The target is a bacterial HTH ArsR-type domain-containing protein.

Target sequence: MEHGQAVWLPGDETRRWELHAKFFDGLANPTRLKIIEFLLERGEMNVSQITEAVGMSQSQVSNQLACLKWCGYVTSRSEGKFVYYRVTDPRIREIIRLARAVVADNAEHVRSCTRMGQG

Starting minibinder sequence: MSNKELREKIEKESGEVFDESKEILKGLNPEEDEELFNIFAAIDIIQAEGVFALKFWREDPDSEFLKEKAEEALKELKEFKKFLEEFVAKQ

Computed backbone of the complex, before any changes:
């Protein structure tokens, strides 16, 4: 039956793994993870609220917010003079929850894995 | 107009609008209040998005998605500059 194989067209399969890797790479930053978790916990936040919550400089937070928005993890809306950010897809909450569970069960292995970006 | 020519035009306009926006904000202190803090942050975020779009479009010139993102980023930057002009005029 020809129709059942459309999902696995060669071009789609190759691009799927690259795309999935880019998705996880977008999350592979402590500041971005912290921002996402605060947004999931507290809902919409403006930049000053996010900056206060994560305890970093405005420029660092702004750069990471731009990255998060570019990659599609957050979206923004204007309300008066403020721009508010929120997590775009609620399934990100479940992905973060499952990742935390895996890390919690494997903390020493994860800690012992040489940090690839430390170099 | 070729995609290369359009990309270069957007890059030039984006730089001009960003510089003009920074000039409008010259002398204001973002630490004075939350509104100014968010305004300074917003222009930097919008500009960074445009820089990302142009960078990746240059690497994938046939992408209609990236072309649209670069055009949207420029439009957003222009709209924010207009907001800044109105904001300062009311001060």
């Amino acid at each position: 039956m020809e129709h059942g194989q459309a999902v696995w067209l060669p071009g789609d399969e190759t691009r799927r793994w690259e795309l999935h890797a880019k998705f996880f790479d977008g999350l592979a930053n402590p500041t971005r993870l912290k921002i996402i978790e605060f947004l999931l916990e507290r809902g919409e936040m403006n930049v000053s609220q996010i900056t206060e919550a994560v305890g970093m400089s405005q420029s660092q937070v702004s750069n990471q917010l731009a990255c998060l928005k570019w990659c599609g993890y957050v979206t923004s809306r204007s309300e008066g003079k403020f721009v508010y950010y929120r997590v775009t897809d609620p399934r990100i909450r479940e992905i973060i929850r499952l990742a935390r569970a895996v890390v919690a069960d494997n903390a020493e292995h994860v800690r012992s894995c040489t940090r690839m970006g430390q170099g | 107009m070729s995609n290369k020519e359009l990309r270069e035009k957007i890059e030039k306009e984006s730089g001009e609008v960003f510089d003009e926006s920074k000039e409008i904000l010259k002398g204001l202190n973002p630490e004075e209040d939350e509104e100014l803090f968010n305004i300074f942050a917003a222009i930097d975020i919008i500009q960074a998005e445009g820089v990302f779009a142009l960078k990746f479009w240059r690497e994938d010139p046939d992408s209609e998605f990236l072309k649209e993102k670069a055009e949207e980023a420029l439009k957003e930057l222009k709209e924010f500059k207009k907001f800044l002009e109105e904001f300062v005029a009311k001060q």

All structures and binding changes described here are computational predictions, not experimental observations.

The first step, Q47→G in the binder's second helix, is predicted to improve binding greatly and becomes the reference. Neither side chain holds a steady contact with the target, so the position's own contacts do not explain the gain. Elsewhere, binder I39, F40 and F80 begin to pack against target K81, Q58 and V83, respectively. Removing the glutamine side chain may let the helices settle differently on the target.

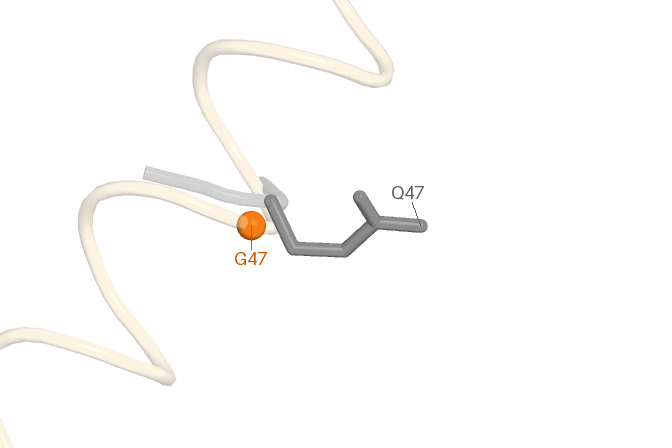
Binder Q47→G, with the old side chain in gray and the new residue in orange; target residues are blue in these close-ups, but none is near enough to appear here. Dashes in these pictures mark polar contacts in a single prediction; the discussion ignores those that don't recur across predictions.

F37→L/F40→Y/F52→Q is predicted to be strongly deleterious and is discarded. In the reference, binder F37 covers target V47, S48, T51 and Q58, F40 rests on Q58, and F52 lies against A66, C67 and W70. The variant cannot be placed reliably on the target, so its contacts are unknown. Losing aromatic rings at two separate patches is a plausible cause, though no single substitution can be blamed.

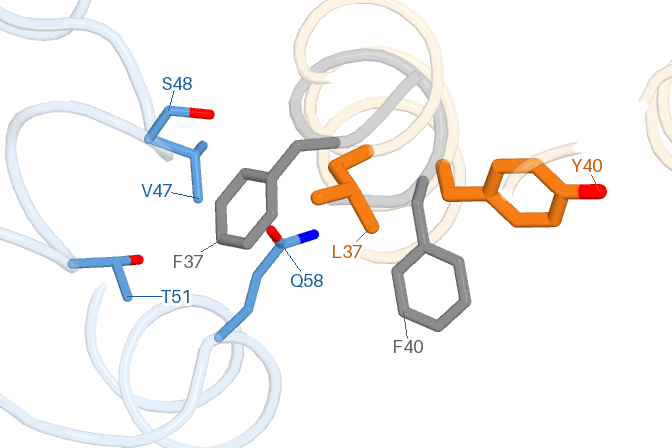
Binder F37→L/F40→Y beside target V47, S48, T51 and Q58.

F40→K/F80→W is superior by the score and is carried forward. Binder K40 still packs against target Q58 and adds a hydrogen bond that phenylalanine cannot make. The backbone of binder F37 also bonds to Q58, while D44 loses its bond there. In the third helix, the larger ring of W80 reaches target F82 as well as K81 and V83. Either substitution could account for the gain.

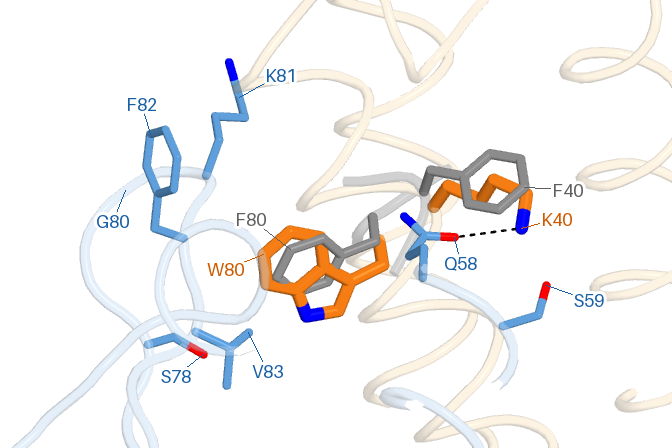
Binder F80→W/F40→K with target Q58, S59, S78 and G80 through V83.

With I39→L/A53→V/K69→R, the design is far inferior by the score, and the reference stands. The partners are unchanged: binder residue 39 still meets target K81, and binder residues 53 and 69 still meet target W70. The contacts therefore leave the loss unexplained, although valine's branching and poorer helix propensity could be unwelcome beside W70.

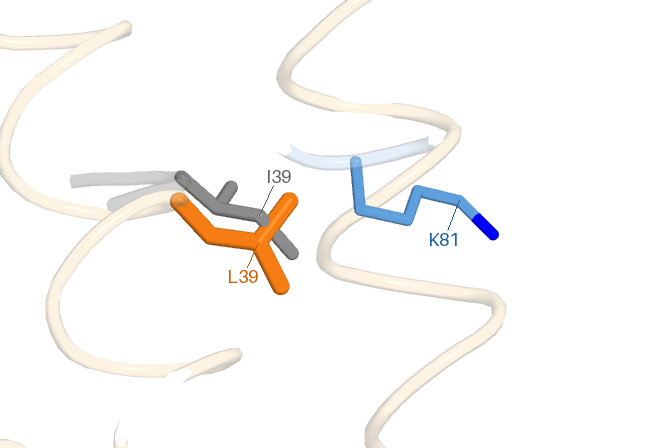
Binder I39→L next to target K81.

E35→D is predicted to impair binding and is not kept. Binder E35 both packs against target K81 and forms a salt bridge with it, whereas D35 retains only the packing. Aspartate has the same charge but is one methylene shorter, which suggests that reach matters here.

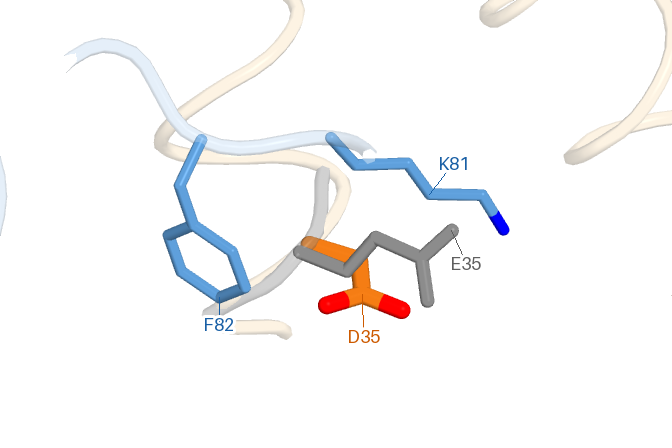
Binder E35→D near target K81 and F82.

The next step, I45→K, is predicted to be highly deleterious and is dropped. In the second helix, I45 sits against target S62, L65 and A66. Lysine keeps L65 and A66 and reaches Y85, but leaves S62 and brings a positive charge close to target K69, against which binder E49 no longer packs. New hydrogen bonds elsewhere, to target Q58, S59 and S62, do not compensate. A charge probably suits this largely nonpolar patch poorly, especially beside a like charge.

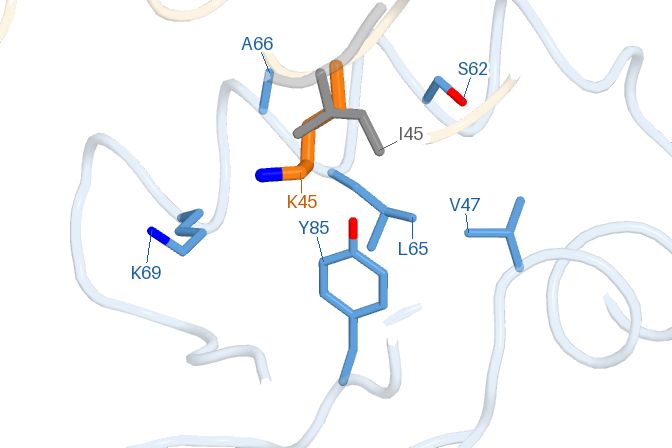
Binder I45→K among target V47, S62, L65, A66, K69 and Y85.

E34→D/F52→Y/A53→L is predicted to impair binding severely, so the reference is unchanged. Binder D34 only grazes target S48 and F82. Y52 keeps target W70 but loses A66 and C67, and L53 stays on W70 while binder K69 comes away from it. The added hydroxyl and the bulkier leucine may disturb the fit around this tryptophan, but their effects are not separated.

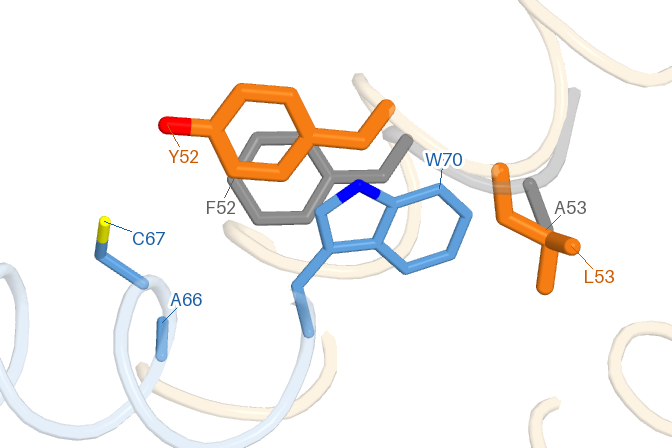
Binder F52→Y/A53→L with target A66, C67 and W70.

On its own, F37→W is far inferior by the score and is set aside. Tryptophan retains target S48, T51 and the backbone hydrogen bond to Q58, but loses V47. Nearby, binder E34 stops packing against S48, and K40 against Q58. The larger ring apparently cannot seat as phenylalanine does and shifts its neighbors.

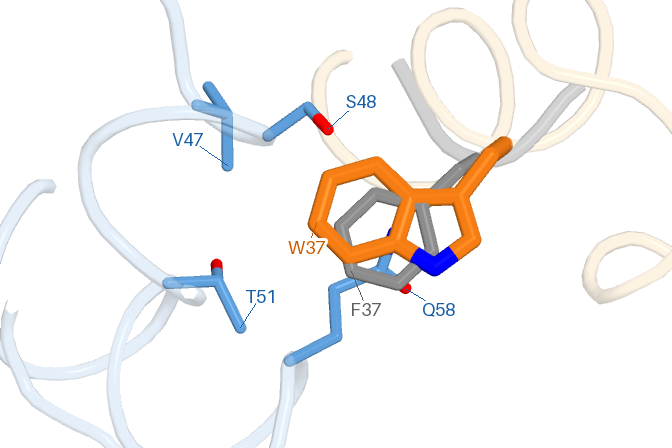
Binder F37→W against target V47, S48, T51 and Q58.

A48→R is predicted to be neutral and is not adopted. Binder A48, in the second helix, hardly reaches target A66, while arginine packs against both A66 and N63 and hydrogen-bonds to N63. There is evidently room for a long side chain, but the cost of ordering and desolvating arginine may cancel what the new contacts offer.

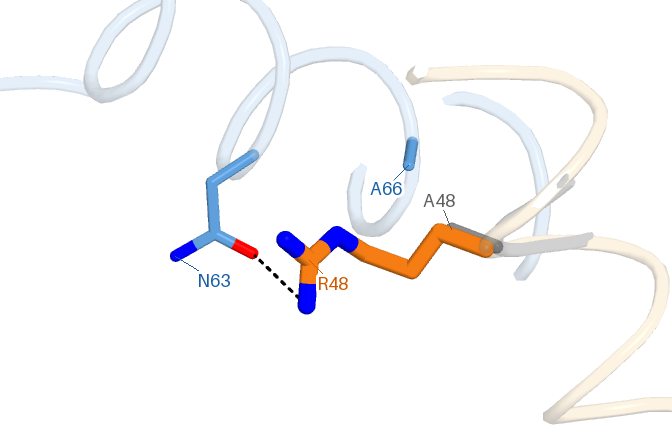
Binder A48→R beside target N63 and A66.

A53→W/L66→V is predicted to be strongly deleterious and is rejected. Binder W53 touches target W70, as alanine does, but the shorter V66 has no lasting contact, and binder F56 and K69 also lose W70. The cluster around this target ring largely comes apart, perhaps through crowding at 53, lost reach at 66, or both.

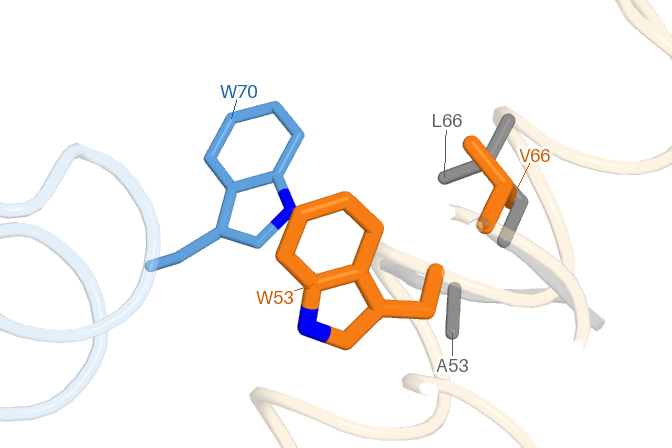
Binder A53→W/L66→V around target W70.

K40→F, which restores the starting residue while keeping W80, is inferior by the score, so lysine stays. Phenylalanine still packs against target Q58, but the hydrogen bonds to it from binder residue 40 and from the F37 backbone both disappear. This isolates a contribution from K40 to the earlier paired gain, and suggests that a polar side chain suits the surface at Q58 better than this ring does.

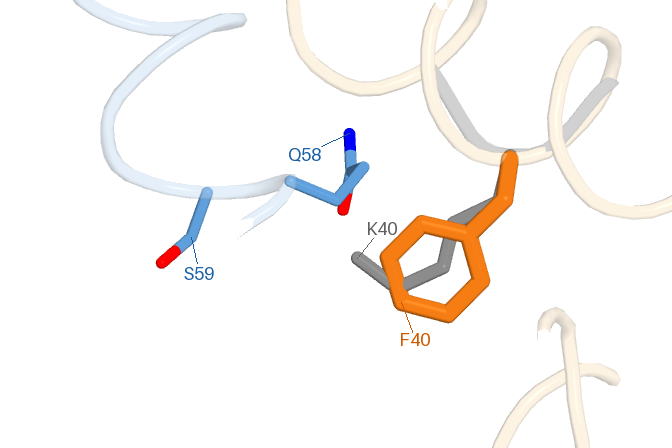
Binder K40→F near target Q58 and S59.

Tested alone, E34→D is predicted to leave binding about the same, and E34 is retained. Aspartate keeps the packing against target F82 and trades packing against S48 for a hydrogen bond to it. Either acid seems to serve, which points to F52→Y, A53→L or their combination as the likelier source of the earlier large loss.

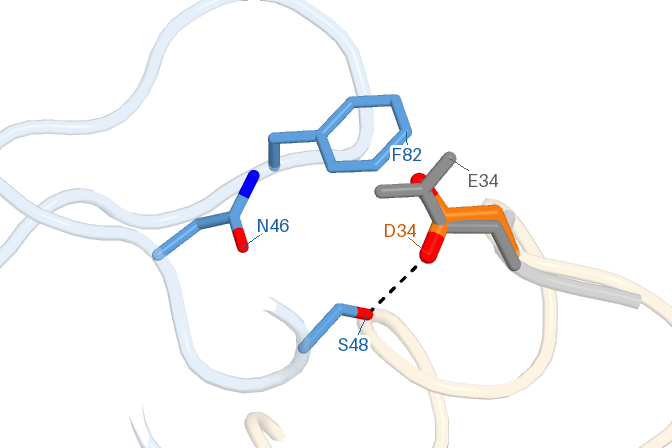
Binder E34→D with target N46, S48 and F82.

E35→D/A41→K/I45→M is predicted to impair binding greatly and goes no further. No trustworthy bound arrangement emerges. In the reference, binder E35 pairs with target K81, A41 fits against V47 and Q58, and I45 covers S62, L65 and A66. D35 is already unfavorable alone, and a long, charged lysine in alanine's place may add a clash, but the blame cannot be apportioned.

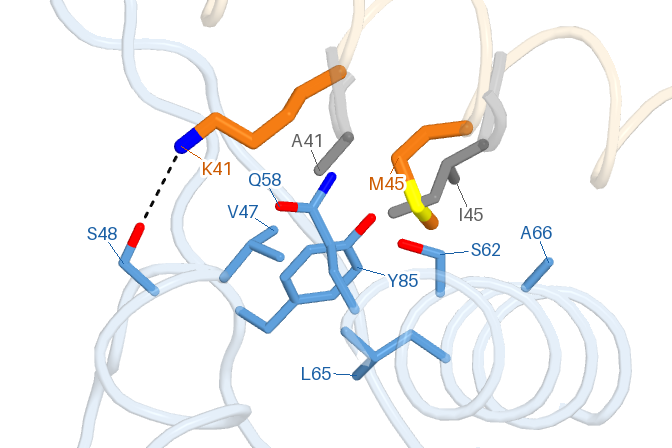
Binder I45→M/A41→K with target V47, S48, Q58, S62, L65, A66 and Y85.

K22→Q/A48→L/F65→W is predicted to be beneficial and becomes the new reference. Binder residue 22, in the first helix, has no stable target contact before or after. L48 packs against target N63 and A66, the same residues arginine reaches, but without a charge. In the third helix, W65 meets target W70, which F65 does not, and binder I45 also picks up target Y85. Broader nonpolar packing is a reasonable explanation, though none of the three substitutions is isolated.

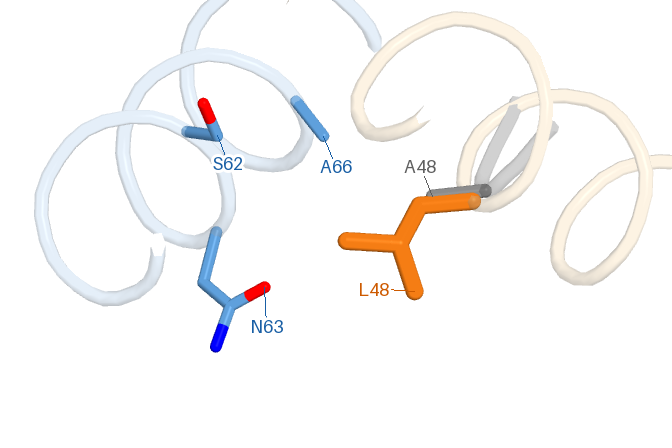
Binder A48→L beside target S62, N63 and A66.

K40→D/F87→H is neither superior nor inferior by the score and is not carried forward. Binder D40 only brushes target Q58, and the hydrogen bonds to Q58 from residue 40 and the F37 backbone are lost. H87 makes marginal contact with target K81, and binder E35 gains packing against F82. Unless these changes offset a loss, the Q58 bonds are dispensable, and polarity at binder position 40 may matter more than a particular bond or charge.

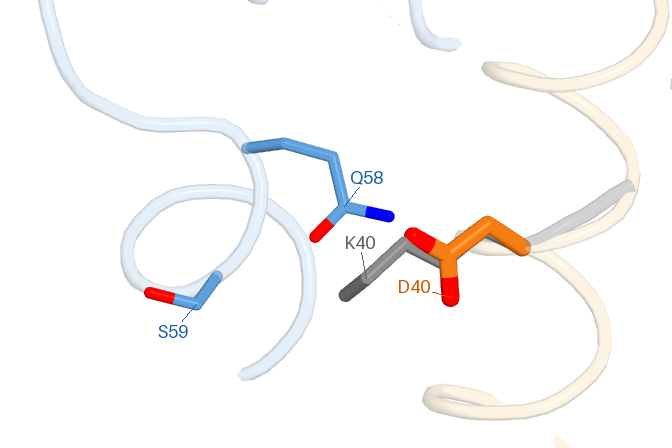
Binder K40→D near target Q58 and S59.

E34→D/F52→H is predicted to be deleterious and is not kept. Binder D34 again bonds to target S48 and packs against F82. H52 keeps target W70 and hydrogen-bonds to it, but gives up A66 and C67. Binder I45 also loses target Y85, while E86 gains a salt bridge with K81. Because E34→D alone is neutral on the previous reference, the smaller, more polar ring at 52 is the likelier cause.

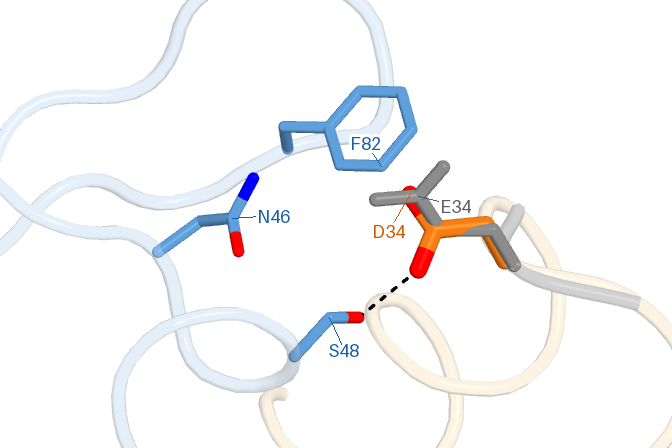
Binder E34→D alongside target N46, S48 and F82.

The best design overall carries K22→Q/F40→K/Q47→G/A48→L/F65→W/F80→W. It is far superior to the start by the score, and its interface is predicted with confidence.

Final sequence: MSNKELREKIEKESGEVFDESQEILKGLNPEEDEELFNIKAAIDIIGLEGVFALKFWREDPDSEWLKEKAEEALKELKEWKKFLEEFVAKQ

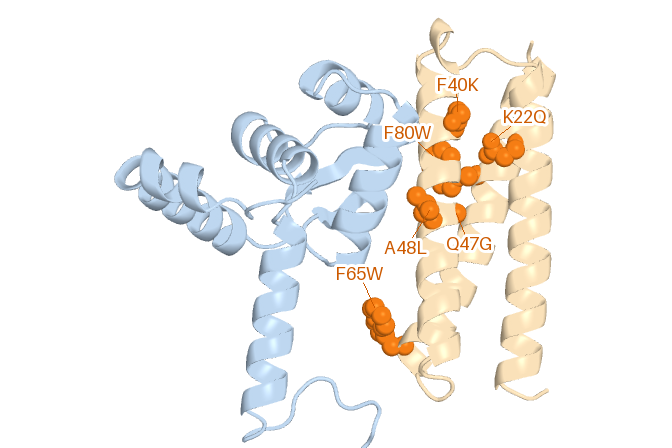
The final complex, with the target in pale blue, the binder in pale orange and the side chains that differ from the start as orange spheres.

The predictions favor a binder whose second helix lays closely fitted nonpolar side chains along the target. Binder position 37 calls for phenylalanine rather than tryptophan against target V47, S48, T51 and Q58, and position 45 for an uncharged residue such as isoleucine against target S62, L65 and A66. Phenylalanine at 52 spans target A66, C67 and W70, which neither tyrosine nor histidine manages. Binder A53, F56, W65, L66 and K69 complete the cluster around W70. Alanine is the safer choice at 41 and 53, although larger residues there appear only in combined substitutions. Glycine at binder 47 gives the one large predicted gain, apparently indirectly, while L48, W65 and W80 are supported only as parts of beneficial combinations.

Among the polar positions, the predictions favor glutamate at binder 35, long enough to pair with target K81, and a polar residue at 40 beside target Q58. Either acid serves at 34. Binder N38, bonded to target S48, and E49, paired with target K69, remain in place but are untested. The changes to avoid are a positive charge at binder 45, a shorter acid at 35, a bulkier ring at 37, and any that loosen the packing around target W70, since added hydrogen bonds do not appear to make up for lost nonpolar fit.